User: A loop glutamate stands out in this site on a Tir chaperone (CesT) family protein from Bilophila. Here are the target and an antibody Fv designed against it.

Target: MSLLQESVDALTAAAGWKKASPGADGVFRFRLEGDLDMEFFSPDGRTGILRADLGPLPAAEQDADDLLRKCASRMVAASRSRRTVLSVDEGRFSLHLVVPLAESVASMPGYAKDFLNDLAWWKRQVQGGGASAFSFFSGMQAWNMGR

Starting design: VH: EVQLVESGGGLVQPGGSLRLSCAASGFLIVFGRMNWVRQAPGKGLEWVGEINAVSEGSTTHYAESVKGRFTISRDDSKNSLYLQMNSLKTEDTAVYYCARKVRVPLPGGRETYYIDPWGQGTTVTVSS VL: DIVMTQTPLSLSVTPGQPASISCKSSQSLVDSKGNTFLNWVLQKPGQSPQRLIYEASKRFSGVPDRFSGSGSGTDFTLKISRVEAEDVGVYYCMQLRTLPTFGQGTKLEIK

Predicted complex (target, then binder):
């Protein structure tokens, strides 16, 4: 049994989720409460990646630029305390966390907890759930703090 | 084996406060939806409140009868759920259960829920 | 809140005879995706509640096949084909579509 499969088994057992199998591409996929899909895979057999898609940038260029500035400022402010990385790829937000597979069987529930906590927070920032009422003042403050 | 064990019940005067605990084993509560349900003497089951999974931002919701007086929290390091009960009323007299709400994924992107396990309960008596 | 109404509130049944419990909800327990969120729970005397049926009709492991659930939308039924002594207790329907709510309970006794 691979370290990847063992790590997923540790997570699903700890979380009380159904056992999971990888797709044909070797990627484990989880459909979570909050309309989130989380992926877990290994590009090299030594490193695991927790990853989630957070949706597209806003269509309007001004709105996209404003959101990107807010997110960049918040990511810099959090970089020393958080191991998750927000990125943009092909016009879409993505969050990922690197999981060293050498320790992952014992530590996978902790990595998943930290990843999902950050994911829920970032979803509110980029998809406008909690962000619409919050984003006006927070966006202004984030850009001001980044000056 | 999956278990929930409540503690902290007792006798308290109206207007007083009490904190209930629920220790979980066999699963990590941070990944699940946890609930408090109560049962007044000789009465039926009444939902009290919930704390949602970490993937949902660990948000809390309460029955109107307890909103503003009760607070649900979770300590992930102790794998424990708490119910802080303030401004207690005689109507709050009940056996208090903690319980896990479980999501069941179904084919076609469908889902359902059930509640399992239930704890054994802890008794709160609010009396002058 | 979705109001759950059980009938009857009390049953007295001769062993070996059938029993039927109705549960009606004030709103549909089936959402736009076809998900069904009706559960049945049994509380035996002196015990905490225990799971019985989920998704209106699916029995949990260990639940005897004399228990069956049916219904859709707002009308649901729990049936016991042949009541046995260990079936005594209070039966609750419970909805999990929104904030959880319970029926009043149906007390089952043996004559």
């Amino acid at each position: 049994m691979s370290l990847l499969q063992e790590s997923v088994d540790a997570l699903t057992a700890a979380a009380g989720w159904k056992k999971a199998s990888p797709g044909a591409d070797g990627v484990f996929r989880f459909r979570l409460e909050g309309d989130l899909d989380m992926e877990f895979f290994s590009p090299d057999g030594r490193t695991g990646i927790l990853r989630a898609d957070l949706g597209p940038l806003p269509a309007a260029e001004q709105d996209a630029d404003d959101l990107l500035r807010k997110c960049a400022s918040r990511m810099v402010a959090a970089s020393r305390s958080r191991r998750t990385v927000l990125s943009v790829d092909e016009g879409r937000f993505s969050l990922h966390l690197v999981v060293p597979l050498a320790e992952s069987v014992a530590s996978m529930p902790g990595y998943a907890k930290d990843f999902l906590n950050d994911l829920a927070w970032w979803k509110r920032q980029v998809q406008g759930g909690g962000a619409s009422a919050f984003s006006f003042f927070s966006g202004m403050q984030a850009w001001n703090m980044g000056r | 084996e999956v278990q929930l064990v409540e503690s902290g019940g007792g006798l308290v005067q109206p207007g007083g406060s009490l904190r209930l605990s629920c220790a979980a084993s066999g699963f990590l509560i941070v990944f699940g939806r946890m609930n408090w349900v109560r049962q007044a003497p000789g009465k039926g089951l009444e939902w009290v409140g919930e704390i949602n999974a970490v993937s949902e931002g660990s948000t809390t919701h309460y029955a109107e009868s307890v909103k503003g007086r009760f607070t649900i929290s979770r300590d992930d390091s102790k794998n424990s759920l708490y119910l802080q009960m303030n401004s207690l009323k005689t109507e709050d007299t009940a056996v208090y259960y903690c319980a896990r709400k479980v999501r069941v994924p179904l084919p076609g992107g469908r889902e359902t829920y059930y509640i399992d396990p239930w704890g054994q309960g802890t008794t709160v008596t609010v009396s002058s | 809140d979705i109001v759950m109404t059980q009938t009857p509130l009390s049953l007295s049944v001769t062993p070996g005879q059938p029993a039927s419990i109705s549960c009606k909800s004030s709103q549909s327990l089936v959402d736009s995706k076809g998900n069904t969120f009706l559960n049945w729970v049994l509380q035996k005397p002196g015990q905490s509640p225990q799971r019985l049926i989920y998704e209106a009709s699916k029995r949990f492991s260990g639940v005897p096949d004399r228990f069956s659930g049916s219904g859709s939308g707002t009308d649901f039924t729990l049936k016991i084909s042949r009541v046995e002594a260990e079936d005594v207790g209070v039966y609750y329907c419970m909805q999990l579509r929104t904030l959880p709510t319970f029926g009043q309970g149906t007390k089952l006794e043996i004559k």

How do they meet?

Expert: Every structure and binding effect here comes from computational prediction, with nothing measured. Numbering runs sequentially along each chain, and binder residues are marked VH or VL.

That glutamate, target Glu33, touches VH Arg33, Glu56 and Arg103. VH Phe31 nestles among target residues including Ala15, Trp17 and Leu116.

User: What happens in the trial of VH p.Glu56Asp/p.Arg100Tyr?

Expert: It gives a large predicted loss, so the starting design remains the incumbent. The shorter VH Asp56 puts negative charge near target Glu33, a possible repulsion, while VH Tyr100 hydrogen-bonds to the target's Ala15 backbone. Either change could be responsible.

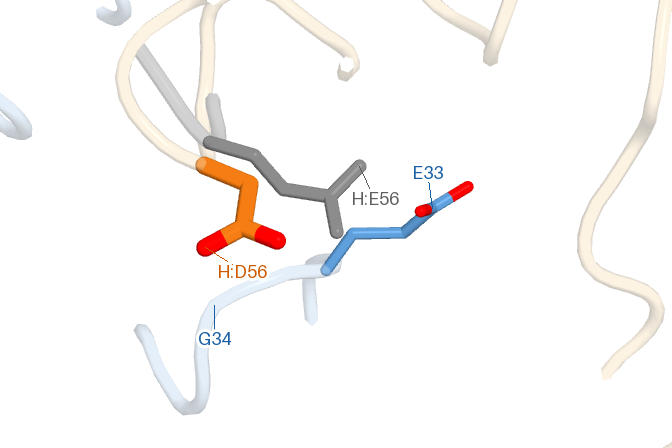
VH p.Glu56Asp beside target Glu33 and Gly34, with the old side chain gray, the new orange and the target blue. Throughout, dashed lines are the polar contacts of just the one model drawn; the discussion ignores those that don't recur across predictions.

User: And VH p.Ser55His?

Expert: It is predicted to bind better and becomes the incumbent. In CDR-H2, VH Ser55 touches only target Leu116. Histidine also reaches target Leu32 and Leu36 and hydrogen-bonds to Glu33, which may help in this setting. Framework VH Asp76 gains a salt bridge to target Lys113.

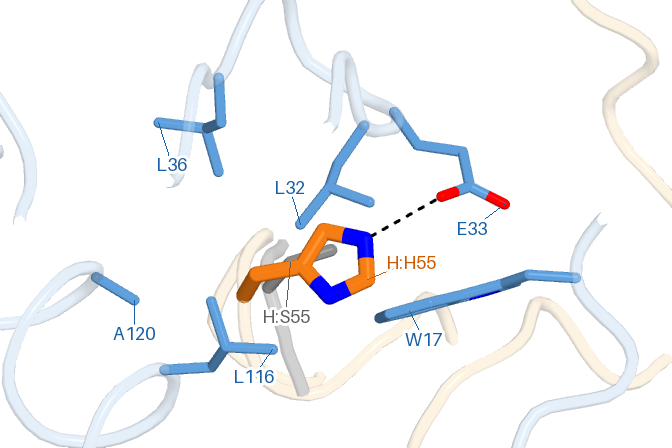
VH p.Ser55His among target Leu32, Glu33, Leu36 and Leu116.

User: What about VH p.Tyr113Lys?

Expert: This is expected to reduce affinity sharply and is dropped. VH Tyr113, in CDR-H3, only grazes target Glu33, and the variant cannot be placed reliably, so contacts leave the loss unexplained.

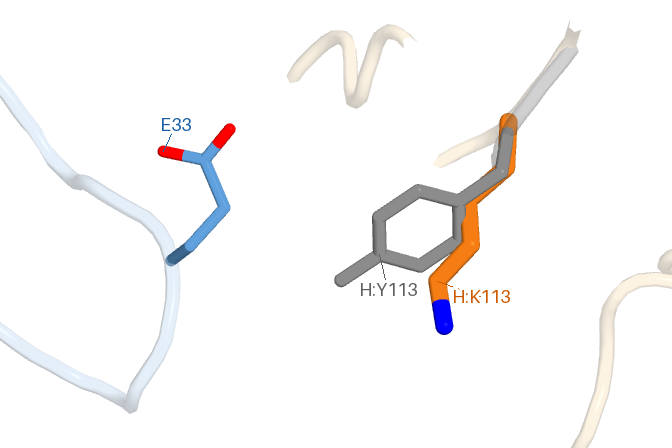
VH p.Tyr113Lys near target Glu33, overlaid on the earlier pose.

User: How does VH p.Phe31Met/p.Arg33Tyr fare?

Expert: It is predicted to bind far worse, and the incumbent stays. CDR-H1 gives up the ring lying in the target's hydrophobic patch and the positive charge beside target Glu33. Either could matter, but the variant's pose is uncertain.

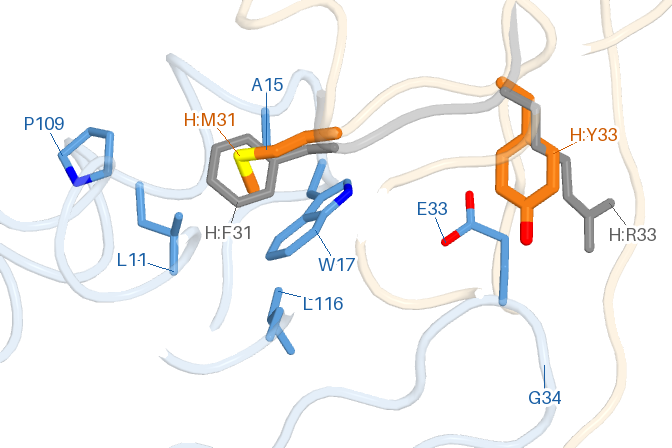
VH p.Phe31Met/p.Arg33Tyr overlaid on the earlier pose, near target Trp17, Glu33 and Leu116.

User: And VH p.Val54Ile/p.Gly109Asp?

Expert: The pair brings a predicted gain and is carried forward. VH Ile54 keeps valine's contact with target Asn117 and trades Leu116 for Lys113. VH Asp109 forms a salt bridge to target Arg31, where glycine has no lasting contact. Packing, charge pairing or both may contribute.

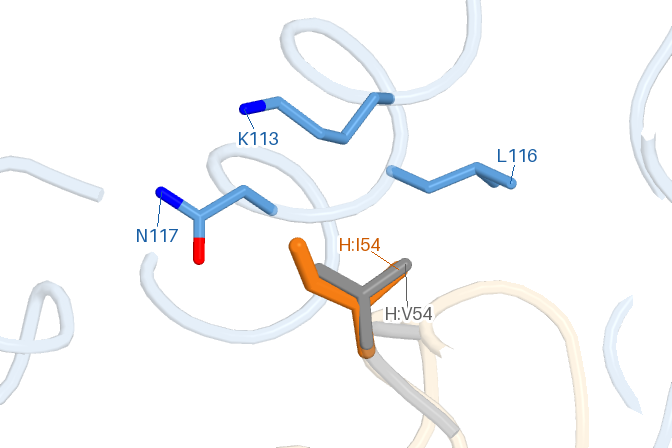
VH p.Val54Ile beside target Lys113, Leu116 and Asn117.

User: What does VH p.Glu56Thr/p.Asp109Trp do?

Expert: It is expected to reduce affinity and is set aside. VH Thr56 loses glutamate's packing and its hydrogen bond to the target's Gly34 backbone. VH Trp109 rests against target Arg31 without the salt bridge. Their effects cannot be separated.

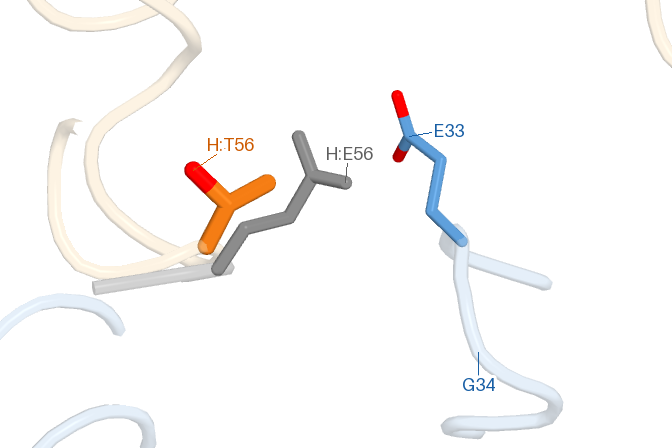
VH p.Glu56Thr beside target Glu33 and Gly34.

User: And VH p.Glu56Thr/p.Arg103Gly?

Expert: The predicted loss is large, so the incumbent holds. VH Thr56 again sheds contacts, and VH Gly103 loses arginine's hydrogen bond to the target's Arg31 backbone. The pose shifts, and the VH Asp109 salt bridge disappears. Glycine may leave CDR-H3 poorly braced.

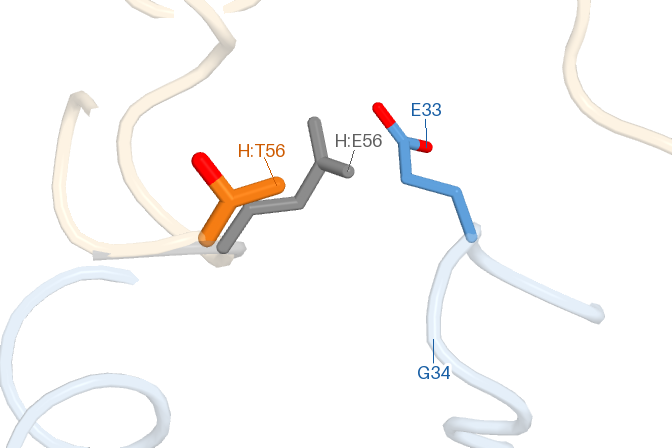
VH p.Glu56Thr with target Glu33 and Gly34.

User: What about VH p.His55Phe?

Expert: It is predicted to bind much worse and is discarded. No dependable pose emerges. Phenylalanine cannot make histidine's hydrogen bond to target Glu33, so a bulky, wholly nonpolar ring may be unwelcome beside that charge.

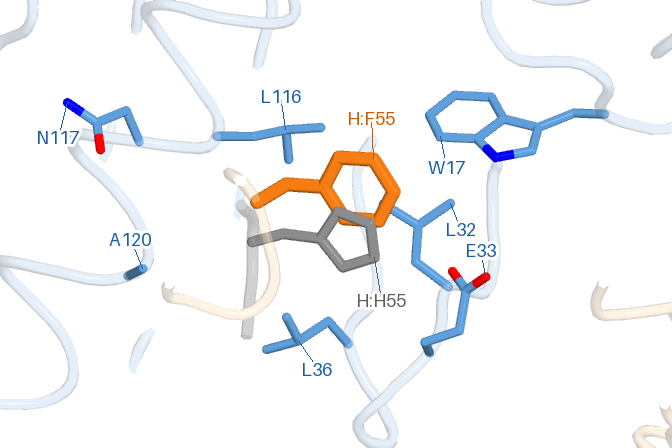
VH p.His55Phe overlaid on the earlier pose, among target Leu32, Glu33, Leu36 and Leu116.

User: How about VH p.Gly32His/p.Arg103Tyr?

Expert: This is expected to enhance affinity and becomes the incumbent. Where glycine merely brushes target Glu33, VH His32 hydrogen-bonds to the target's Ala15 backbone. VH Tyr103 gives up arginine's hydrogen bond but lies against target Leu32 and Glu33, a surface that may suit a ring. Neither change earns sole credit.

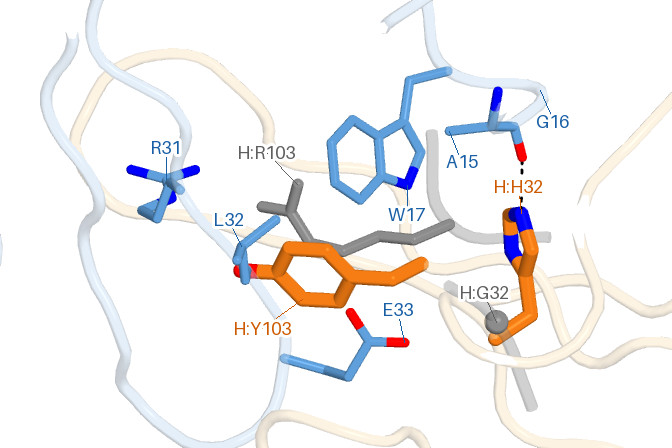
VH p.Gly32His/p.Arg103Tyr near target Ala15, Arg31, Leu32 and Glu33.

User: And VH p.Arg33Tyr/p.Ala53Arg?

Expert: A large predicted loss leaves the incumbent in place. VH Tyr33 loses arginine's contact with target Glu33, while VH Arg53 only skims target Ala15 through Trp17. VH His55 also loses its hydrogen bond, suggesting a disturbed fit around target Glu33.

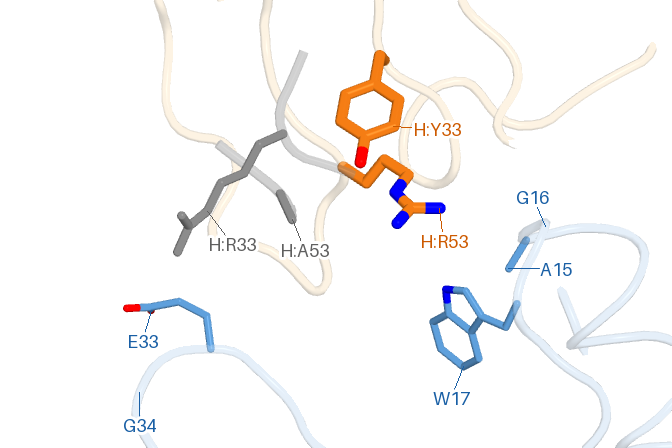
VH p.Arg33Tyr/p.Ala53Arg near target Ala15, Trp17 and Glu33.

User: What comes of VH p.His32Gly/p.Leu106Lys?

Expert: Predicted binding is about the same, and the incumbent stays. VH Gly32 loses the hydrogen bond to target Ala15, which seems dispensable here. VH Lys106 keeps leucine's bond to target Arg31, plausibly because it uses the binder's backbone.

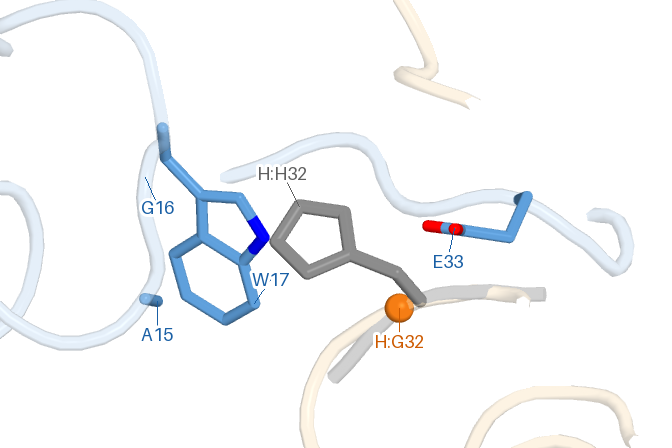
VH p.His32Gly near target Ala15, Trp17 and Glu33.

User: And VH p.Arg33Lys/p.Asp109Arg?

Expert: Little difference in affinity is expected, so neither is kept. VH Lys33 preserves a positive charge against target Glu33. VH Arg109 faces like charge at target Arg31 but forms salt bridges to target Asp35 and Asp37, perhaps compensating for the lost pairing.

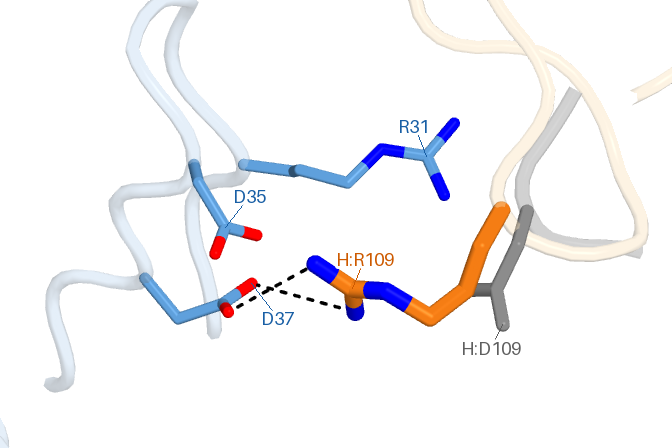
VH p.Asp109Arg beside target Arg31, Asp35 and Asp37.

User: What about VH p.Ile54Met/p.Glu56Asn?

Expert: It is predicted to bind worse and is dropped. VH Met54 retains contact with target Lys113 and Asn117. VH Asn56 removes a like charge and bonds to the target's Glu33 backbone, but glutamate's packing and the VH His55 hydrogen bond vanish, possibly outweighing that.

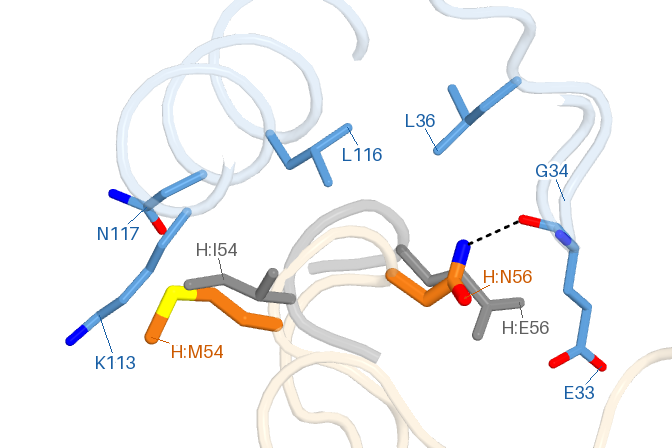
VH p.Ile54Met/p.Glu56Asn near target Glu33, Gly34, Lys113 and Asn117.

User: How does VH p.Leu28Asp/p.Tyr103Phe do?

Expert: Predicted affinity is essentially level, and the incumbent remains. VH Asp28 keeps leucine's backbone hydrogen bond with target Ala14 and adds a salt bridge to target Lys113. VH Phe103 packs as tyrosine does, suggesting the hydroxyl matters little.

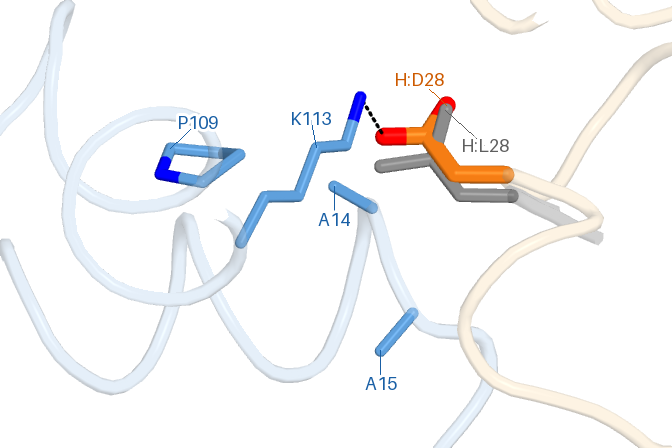
VH p.Leu28Asp near target Ala14, Ala15 and Lys113.

User: And VH p.His55Ser?

Expert: This reversal is predicted to bind about equally, so histidine stays. VH Ser55 keeps only target Leu116, losing Leu32, Glu33 and Leu36. The contacts do not explain this tolerance, though the intervening changes may make histidine less necessary.

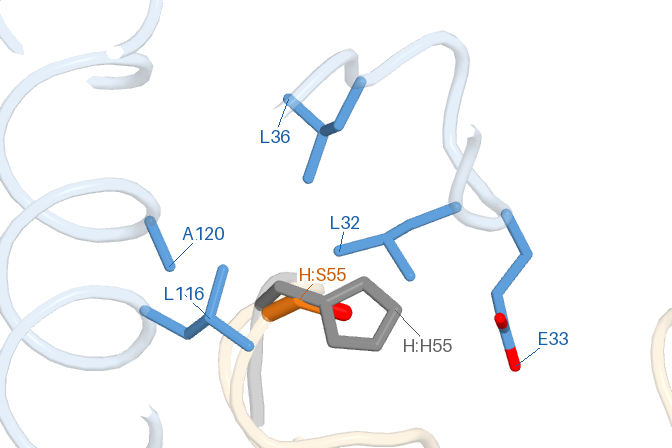
VH p.His55Ser among target Leu32, Glu33, Leu36 and Leu116.

User: Which design comes out best?

Expert: The incumbent, carrying VH p.Gly32His/p.Val54Ile/p.Ser55His/p.Arg103Tyr/p.Gly109Asp, is predicted to bind far better than the start, with a confidently modelled interface.

Final design: VH: EVQLVESGGGLVQPGGSLRLSCAASGFLIVFHRMNWVRQAPGKGLEWVGEINAIHEGSTTHYAESVKGRFTISRDDSKNSLYLQMNSLKTEDTAVYYCARKVYVPLPGDRETYYIDPWGQGTTVTVSS VL: DIVMTQTPLSLSVTPGQPASISCKSSQSLVDSKGNTFLNWVLQKPGQSPQRLIYEASKRFSGVPDRFSGSGSGTDFTLKISRVEAEDVGVYYCMQLRTLPTFGQGTKLEIK

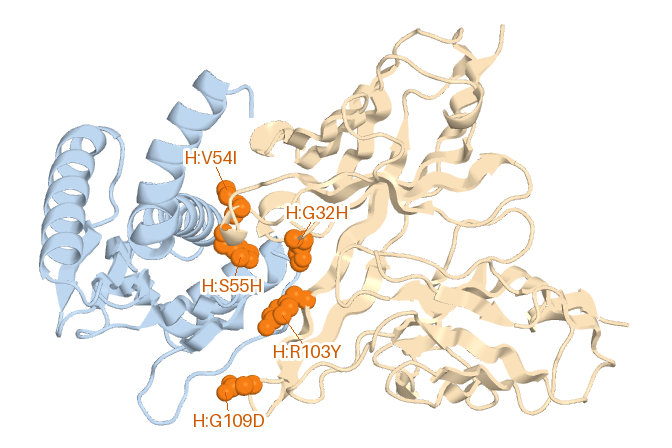
The final complex, with the target pale blue, the binder pale orange and side chains that differ from the start as orange spheres.

User: What does this target want from a binder?

Expert: The predictions favor an interface carried by VH. An aromatic VH Phe31 sits against target Trp17 and Leu116, with hydrophobic VH Ile54 along the target's helix. Around target Glu33, they favor a positive side chain at VH 33, histidine or, in the final design, serine at VH 55, and a ring at VH 103. VH 109 can apparently use either charge, given an opposite charge to pair with.

They disfavor phenylalanine at VH 55 and lysine at VH 113. Replacing VH Glu56, or introducing VH Met31, Tyr33 or Gly103, also accompanies predicted losses, although each is seen only alongside another change.